The target is a DUF306 domain-containing protein from unclassified Devosia.

Target sequence (residues written without a prefix): MSLRSLPLVCLLAIATASPAFAGGSLLYGNWALEELRDGVVTPGVRTTLQVEPDGRASGSGGCNSFGGGVTINDNALQFTDIAWTEMACEPATMAQEASFFAVLAATVKFHAEPGVLVLIDSAGSKLATLRAL

Starting antibody Fv (H: heavy, L: light, each numbered sequentially): VH: DVQLQESGPSLVKPSQTLSLTCSVTGDSISRKYWSWIRKFPGNRLEYMGYVDYDGDTFYNPSLKSRISITRDTSKNQYYLDLNSVTTEDTATYYCANHNFYYWGQGTLVTVSA VL: DIVLTQSPATLSVTPGNSVSLSCRASQSGLLAIHWYQQKSHESPRLLIKYNAFLMSGIPSRFSGSGSGTDFTLSINSVETEDFGMYFCQQMDGYLFTFGGGTKLEIK

Here is the predicted structure of the unmutated complex.
């Protein structure tokens, strides 16, 4: 007798099995850019992404709105046919926007948890972290 | 559609100021960035700088002591002044909009004694 | 400063064959490479933005790819209208930097 002697390793292994859930349902919603691997997120510059269950993607790069499609298969994610407006804004805003649009182009996978979306490149490295709106 | 056109002298003597005008149609220069780029003999492109919608400027550090980019919103024109030119400033000069989708035809400026 | 190195400097090709043009960045972490074509006596023409997004009106035989420090412009089945100079470009803060160019010429 003694449930206190249950193997802690088994419980920890179950708790760390989060990669088994890469479901598209957590992907869908409205997201704000929080962090870029290869760029600066400037205070006051708001970059957003909306992903819809019907395969549409839209948002703002910081200055320009954008729209297009997204292909989703399990944890695979590819943005397609992205088009954007051609407005000009502050240089720091334009730099963040350019970095974000490059993130969209390089994305091949995602990881989603409640409130957090991570976009991932072909090497398995984080490109960006977004937070739920 | 947006159109840009460079105008100015094709020959400038060493130590003088190179002055060019970019005339813009189809868009207002008061709401966007407007750039100057040059192409040297041998096909090397160099970004020179911009003037933005507030009249603020950015200059390539290699040119910062010699370059001035200004605008006249009433004429929808912006200007390049490059001081103290040498033969190394011989190039084709282009104006372009902020996203480089629209370029002027370019104007060759030769710096020669 | 980030230096963009394009290779080869000149690429000779027979129309109908496919080519790849290289752009290598001196520092890793670049995500936004743009590609331009410039034909003789013309101004530069934007082909691809943000590594891979083809501009409207550009033929689908053009494509872009790459990551890290190595970026590629590919032309599948080169046509005679494709000969000319090709430049890569990136933005580092407020400074735009161009590669040295690749000349695509008829073999």

All structures and binding effects here are model predictions, not experimental findings.

## Trial 1: L:Ala32→Trp

L:Ala32, in CDR-L1, grazed the target's helical Ala98 and Ala102. With tryptophan there, predicted affinity decreased sharply, and the starting sequence remained the working design. The variant could not be placed reliably on the target, perhaps because an indole ring needs more room than this helix face leaves.

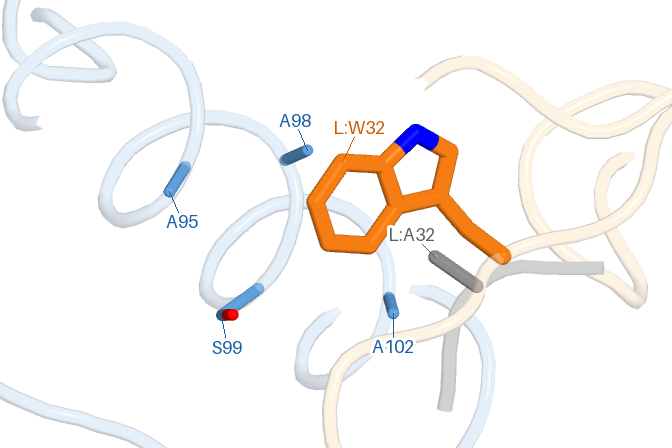
L:Ala32→Trp near Ala98 and Ala102, with the old side chain gray, the new one orange and target residues blue. Each close-up shows one of several predicted models, with close polar atoms joined by dashes; the text goes by what most predictions agree on, which may be fewer bonds.

## Trial 2: L:Phe53→Leu + L:Tyr94→Leu

L:Phe53, in CDR-L2, lay against Ile82, Trp84, Leu104 and Ala105, while L:Tyr94, in CDR-L3, rested on Pro91. The pair was computed to be highly unfavorable and was dropped. No dependable binding mode emerged. Leucine is hydrophobic but lacks a ring's broad, flat face, which could have mattered at either site.

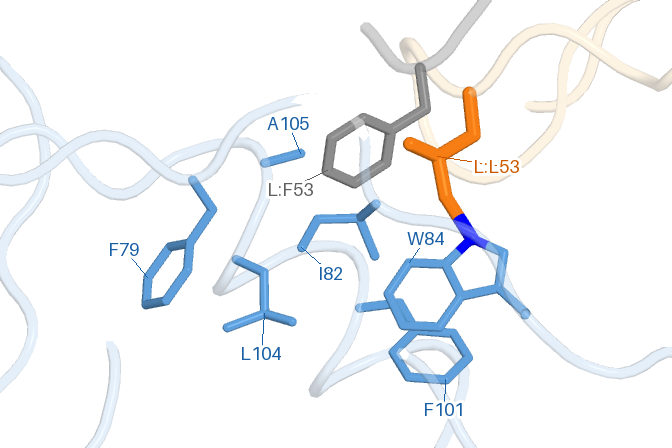
L:Phe53→Leu beside Ile82, Trp84, Leu104 and Ala105.

## Trial 3: L:Tyr50→Met

L:Tyr50, in CDR-L2, contacted Trp84, Ala98 and Phe101. The methionine variant was predicted to bind far more weakly and was set aside. Its position on the target was uncertain. A flexible thioether probably substitutes poorly for a rigid ring next to two target aromatics.

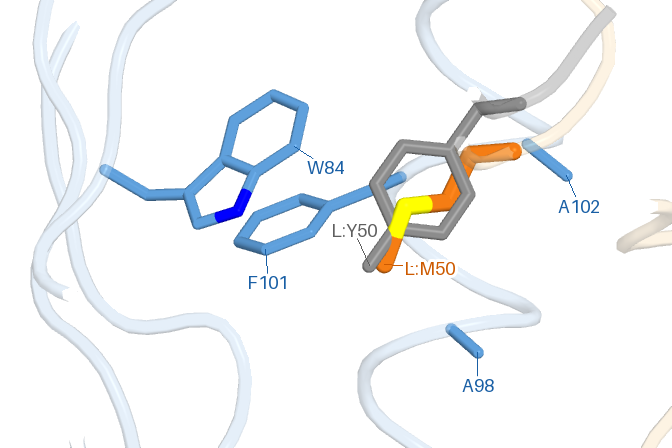
L:Tyr50→Met beside Trp84, Ala98 and Phe101.

## Trial 4: L:Phe53→Tyr

This edit added a hydroxyl to the ring touching Ile82, Trp84, Leu104 and Ala105. The modelled interface deteriorated, so phenylalanine stayed. There was no trustworthy structure to inspect, but burying a hydroxyl among nonpolar side chains would plausibly cost both space and hydration.

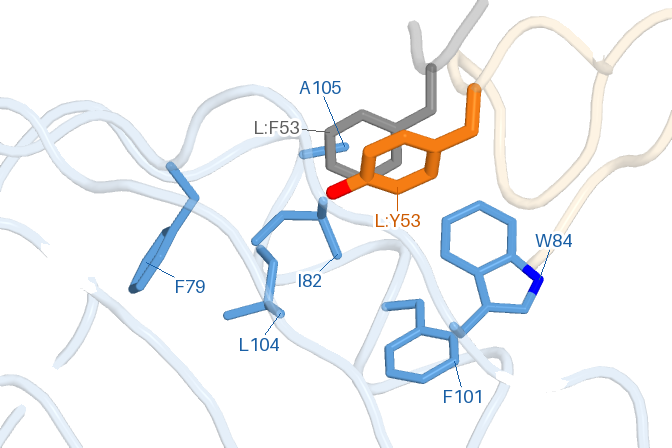
L:Phe53→Tyr among Ile82, Trp84, Leu104 and Ala105.

## Trial 5: L:Gly29→Ala + L:Tyr50→Trp

L:Gly29, in CDR-L1, brushed Asp38, and L:Tyr50 sat against Trp84, Ala98 and Phe101. Predicted affinity fell steeply, and neither edit was kept. The complex was too uncertain to assign contacts. Tryptophan may have been too large despite being aromatic, or the loop may have needed glycine's flexibility.

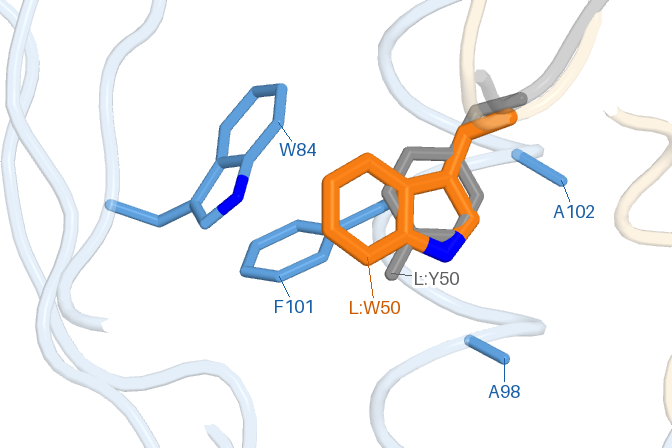
L:Tyr50→Trp beside Trp84, Ala98 and Phe101.

## Trial 6: L:Gly29→Val + L:Phe53→Thr

L:Gly29 had only its marginal contact with Asp38, whereas L:Phe53 covered the hydrophobic patch around Ile82 and Leu104. Together the edits were computed to be strongly unfavorable and were discarded. The binder found no well-defined placement. Small, polar threonine would likely leave the patch underfilled, although valine could also have strained CDR-L1.

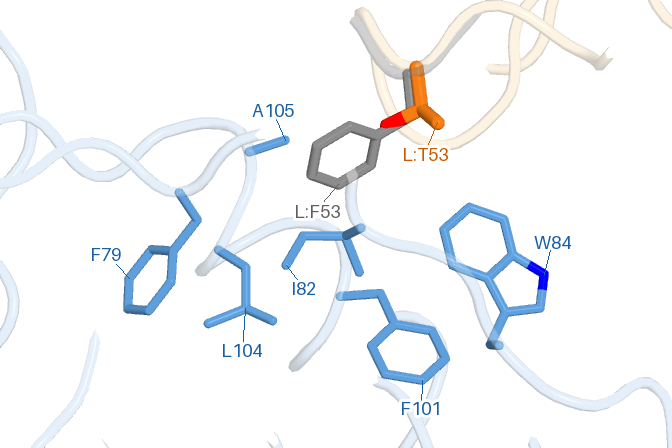
L:Phe53→Thr near Ile82, Trp84, Leu104 and Ala105, with the variant laid onto the earlier pose.

## Trial 7: L:Ala32→Phe + L:Gly93→Arg

Both original residues skimmed the target's helical surface, L:Ala32 at Ala98 and Ala102, and L:Gly93, in CDR-L3, at Ala95. The modelled interface deteriorated badly, leaving the working design unchanged. No reliable arrangement was found. Crowding at position 32 would agree with trial 1, but the long, charged arginine may have contributed.

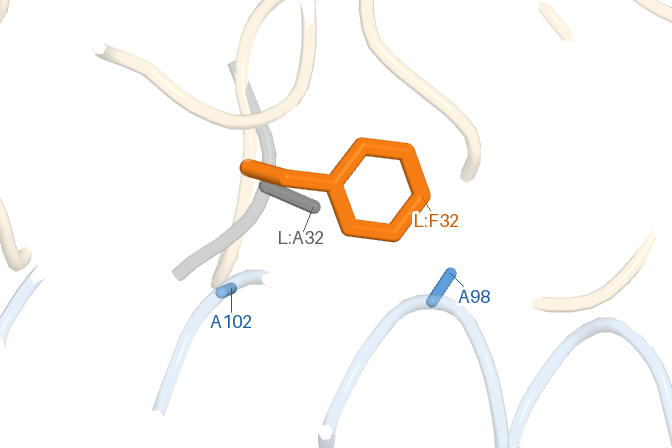
L:Ala32→Phe facing Ala98 and Ala102.

## Trial 8: L:Leu31→Glu

L:Leu31, in CDR-L1, made light contact with Ala102. Predicted affinity was essentially unchanged, and the edit was not adopted. The binder shifted, leaving glutamate just touching Ala95 and Ser99. L:Tyr50 gained Ala102, while H:Lys32 lost Ala88 and H:Tyr50 lost Pro91. Tolerance of a charge suggests that position 31 was peripheral.

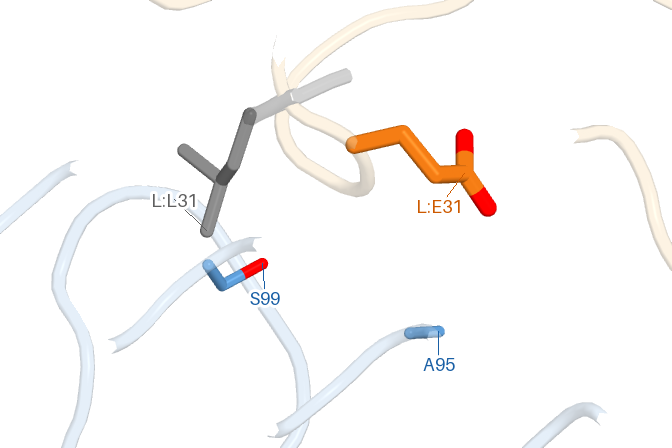
L:Leu31→Glu near Ala95 and Ser99, with the old binder laid onto the new pose.

## Trial 9: H:Asp56→Glu + L:Leu31→Ala

H:Asp56, in CDR-H2, had no persistent target contact, and L:Leu31 grazed Ala102. This variant was predicted to bind more tightly and became the working design.

H:Glu56 also made no lasting contact, and L:Ala31 only brushed Ser99. In a shifted pose, L:Tyr50 gained Ala102 and H:His98 exchanged its packing against Ala88 for Glu86. H:Lys32 lost Ala88, and H:Tyr50 lost Pro91. A smaller residue 31 may have eased the fit, but much the same rearrangement brought no benefit in trial 8, and neither edit was tested alone.

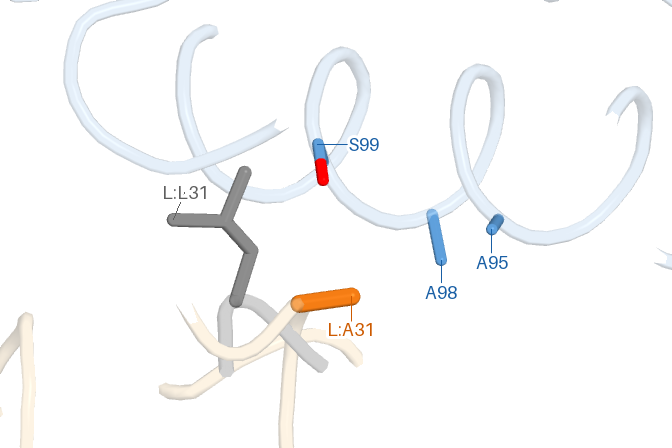
L:Leu31→Ala near Ala95, Ala98 and Ser99, with the old binder laid onto the new pose.

## Trial 10: L:Tyr50→Asn

L:Tyr50 now spanned Trp84, Ala98, Phe101 and Ala102. Asparagine was computed to be very unfavorable and was not retained. The variant lacked a credible docked structure. A short, polar amide presumably could not cover this nonpolar surface.

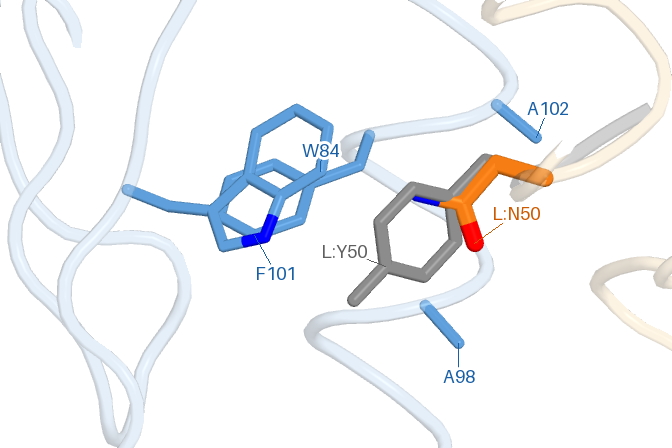
L:Tyr50→Asn near Trp84, Ala98, Phe101 and Ala102, with the variant laid onto the earlier pose.

## Trial 11: L:Tyr50→Val

Valine replaced the same ring, which bridged Trp84 and the helix at Ala98, Phe101 and Ala102. A large decrease in predicted affinity followed, so tyrosine stayed. The binding mode was again unresolved. Together with methionine, this suggests that hydrophobicity is insufficient without tyrosine's shape and reach.

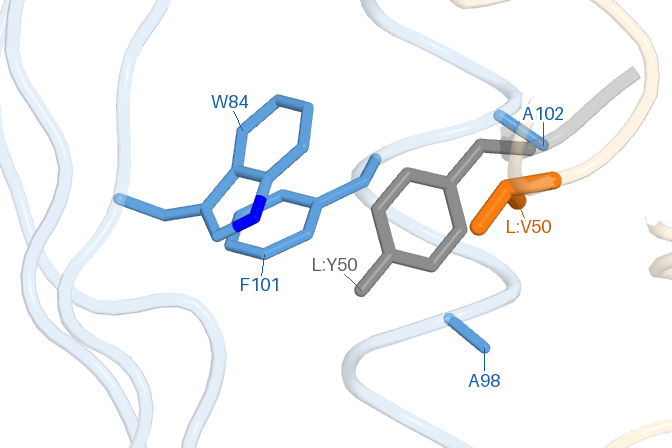
L:Tyr50→Val near Trp84, Ala98, Phe101 and Ala102, with the variant laid onto the earlier pose.

## Trial 12: L:Tyr50→Lys + L:Tyr94→Trp

L:Tyr50 held those same contacts, and L:Tyr94 lay on Pro91. The variant was predicted to bind much more weakly and was rejected. No contacts could be trusted. Putting a charge in place of L:Tyr50 could explain the loss by itself, so this says little about tryptophan at position 94.

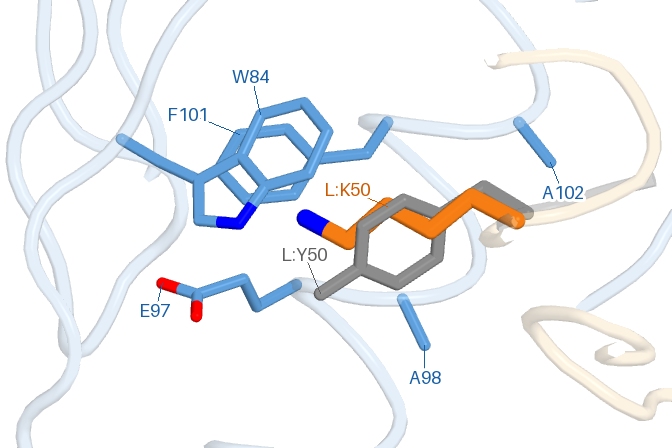
L:Tyr50→Lys near Trp84, Glu97, Ala98 and Phe101, with the variant laid onto the earlier pose.

## Trial 13: L:Ala31→Gly + L:Ile33→Val

L:Ala31 lightly touched Ser99, while L:Ile33, also in CDR-L1, had no sustained target contact. The modelled interface improved, and both edits entered the working design. Neither new residue contacted the target consistently, and H:His98 lost its packing against Glu86, so the contacts do not explain the gain. Trimming the side chains may have let the loop settle differently.

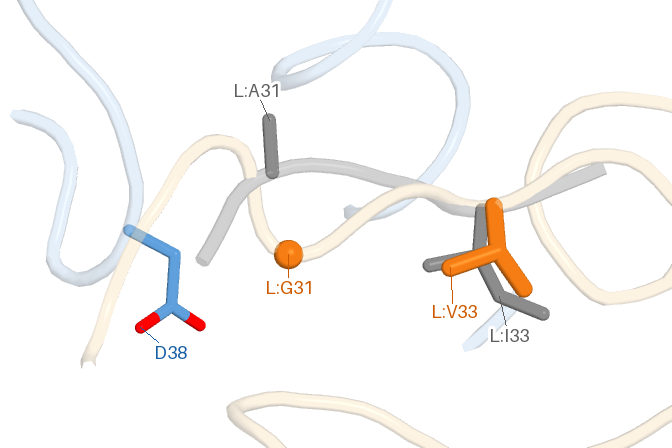
L:Ala31→Gly + L:Ile33→Val with the target's Asp38, the old binder laid onto the new pose.

## Trial 14: H:Tyr33→Val

H:Tyr33, in CDR-H1, had originally contacted Cys89, Glu90 and Pro91, but by now leaned on Ala88. Predicted affinity increased with valine, and the edit was carried forward.

H:Val33 only grazed Glu86 and Ala88, yet the binder moved. H:Tyr53 gained packing against Met87 and a hydrogen bond to the Ala88 backbone, and H:Asn97 formed a hydrogen bond with Glu86. L:Ala32 lost its packing against Ala98. Removing the bulky ring probably let neighboring residues reach this target loop.

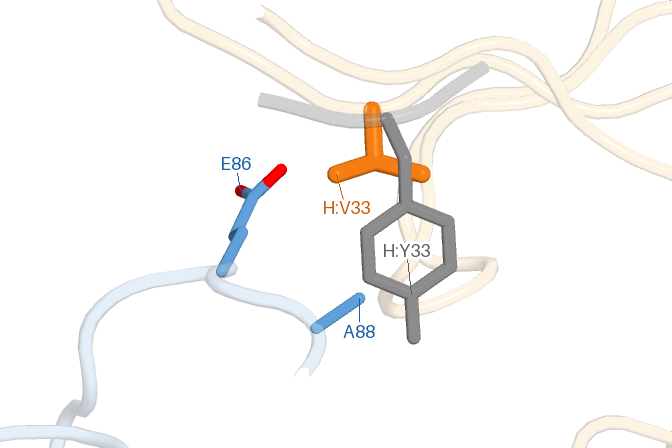
H:Tyr33→Val near Glu86 and Ala88, with the old binder laid onto the new pose.

## Trial 15: H:Tyr53→Ser + L:Asn51→Pro

H:Tyr53, in CDR-H2, lay against Met87 and hydrogen-bonded to the Ala88 backbone. L:Asn51, in CDR-L2, brushed Ala102. The modelled interface deteriorated severely, and the working design stood.

H:Ser53 kept only faint contact with Met87 and lost the hydrogen bond, while L:Pro51 made no steady contact. New packing of H:Val33 against Met87 and H:Tyr50 against Ala88 did not compensate. Serine was probably too short, though proline may also have distorted the loop carrying L:Tyr50 and L:Phe53.

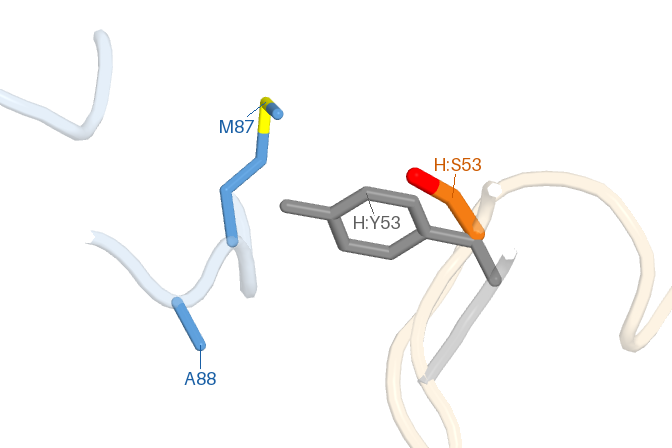
H:Tyr53→Ser beside Met87 and Ala88.

## Trial 16: L:Gly31→Ser

In the working design's current pose, L:Gly31 skimmed Ala95, Ala98 and Ser99. Serine was computed to be about neutral, so glycine was retained. L:Ser31 just touched Ala98, and L:Phe53 picked up Phe79. As in trial 8, the side chain at position 31 seemed to contribute little directly.

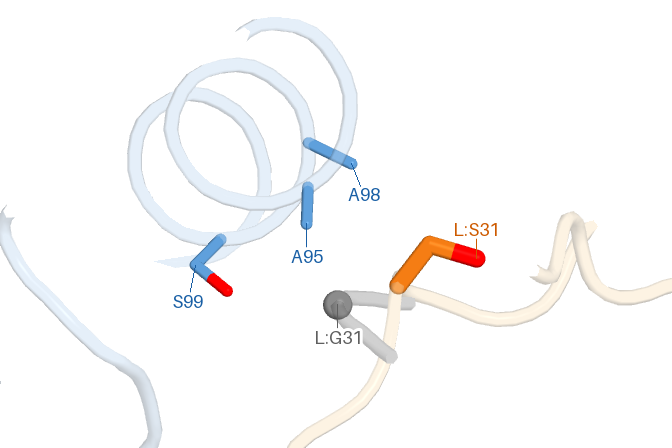
L:Gly31→Ser near Ala95, Ala98 and Ser99.

## What the predictions favor

The best design came from trial 14 and was predicted to bind far more tightly than the start, with a confidently modelled interface. It carried H:Tyr33→Val + H:Asp56→Glu + L:Leu31→Gly + L:Ile33→Val.

Final sequence: VH: DVQLQESGPSLVKPSQTLSLTCSVTGDSISRKVWSWIRKFPGNRLEYMGYVDYDGETFYNPSLKSRISITRDTSKNQYYLDLNSVTTEDTATYYCANHNFYYWGQGTLVTVSA VL: DIVLTQSPATLSVTPGNSVSLSCRASQSGLGAVHWYQQKSHESPRLLIKYNAFLMSGIPSRFSGSGSGTDFTLSINSVETEDFGMYFCQQMDGYLFTFGGGTKLEIK

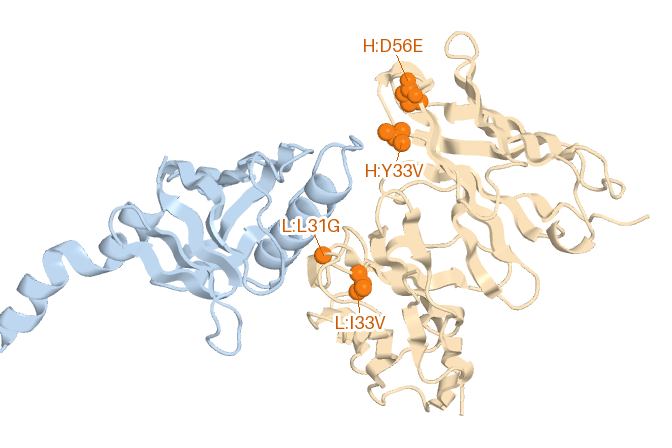
The whole final complex, with the target pale blue, the binder pale orange and side chains that differ from the start as orange spheres.

The predictions favored two aromatic anchors on the target's hydrophobic face: L:Tyr50 against Trp84, Ala98, Phe101 and Ala102, and L:Phe53 against Ile82, Trp84, Leu104 and Ala105. Every variant that changed either fared worse, even one that merely added a hydroxyl. Around them, L:Lys49 met Trp84, L:Ala52 met Ala105, L:Met91 met Met94 and L:Tyr94 met Pro91, though none was tested alone.

The loop from Glu86 to Ala88 appeared to suit a mix of packing and hydrogen bonding. H:Tyr53 supplied both, H:Asn97 bonded to Glu86, and H:His98 and H:Asn99 lay against Ala88 and Glu86, respectively.

The gains all came with trimming side chains near those contacts: valine at H:33 and, in paired edits, smaller residues at L:31 and L:33. The predictions therefore favor keeping the anchoring rings and giving them room, while avoiding bulk at L:32 and, less certainly, shortening H:Tyr53 or placing proline in CDR-L2.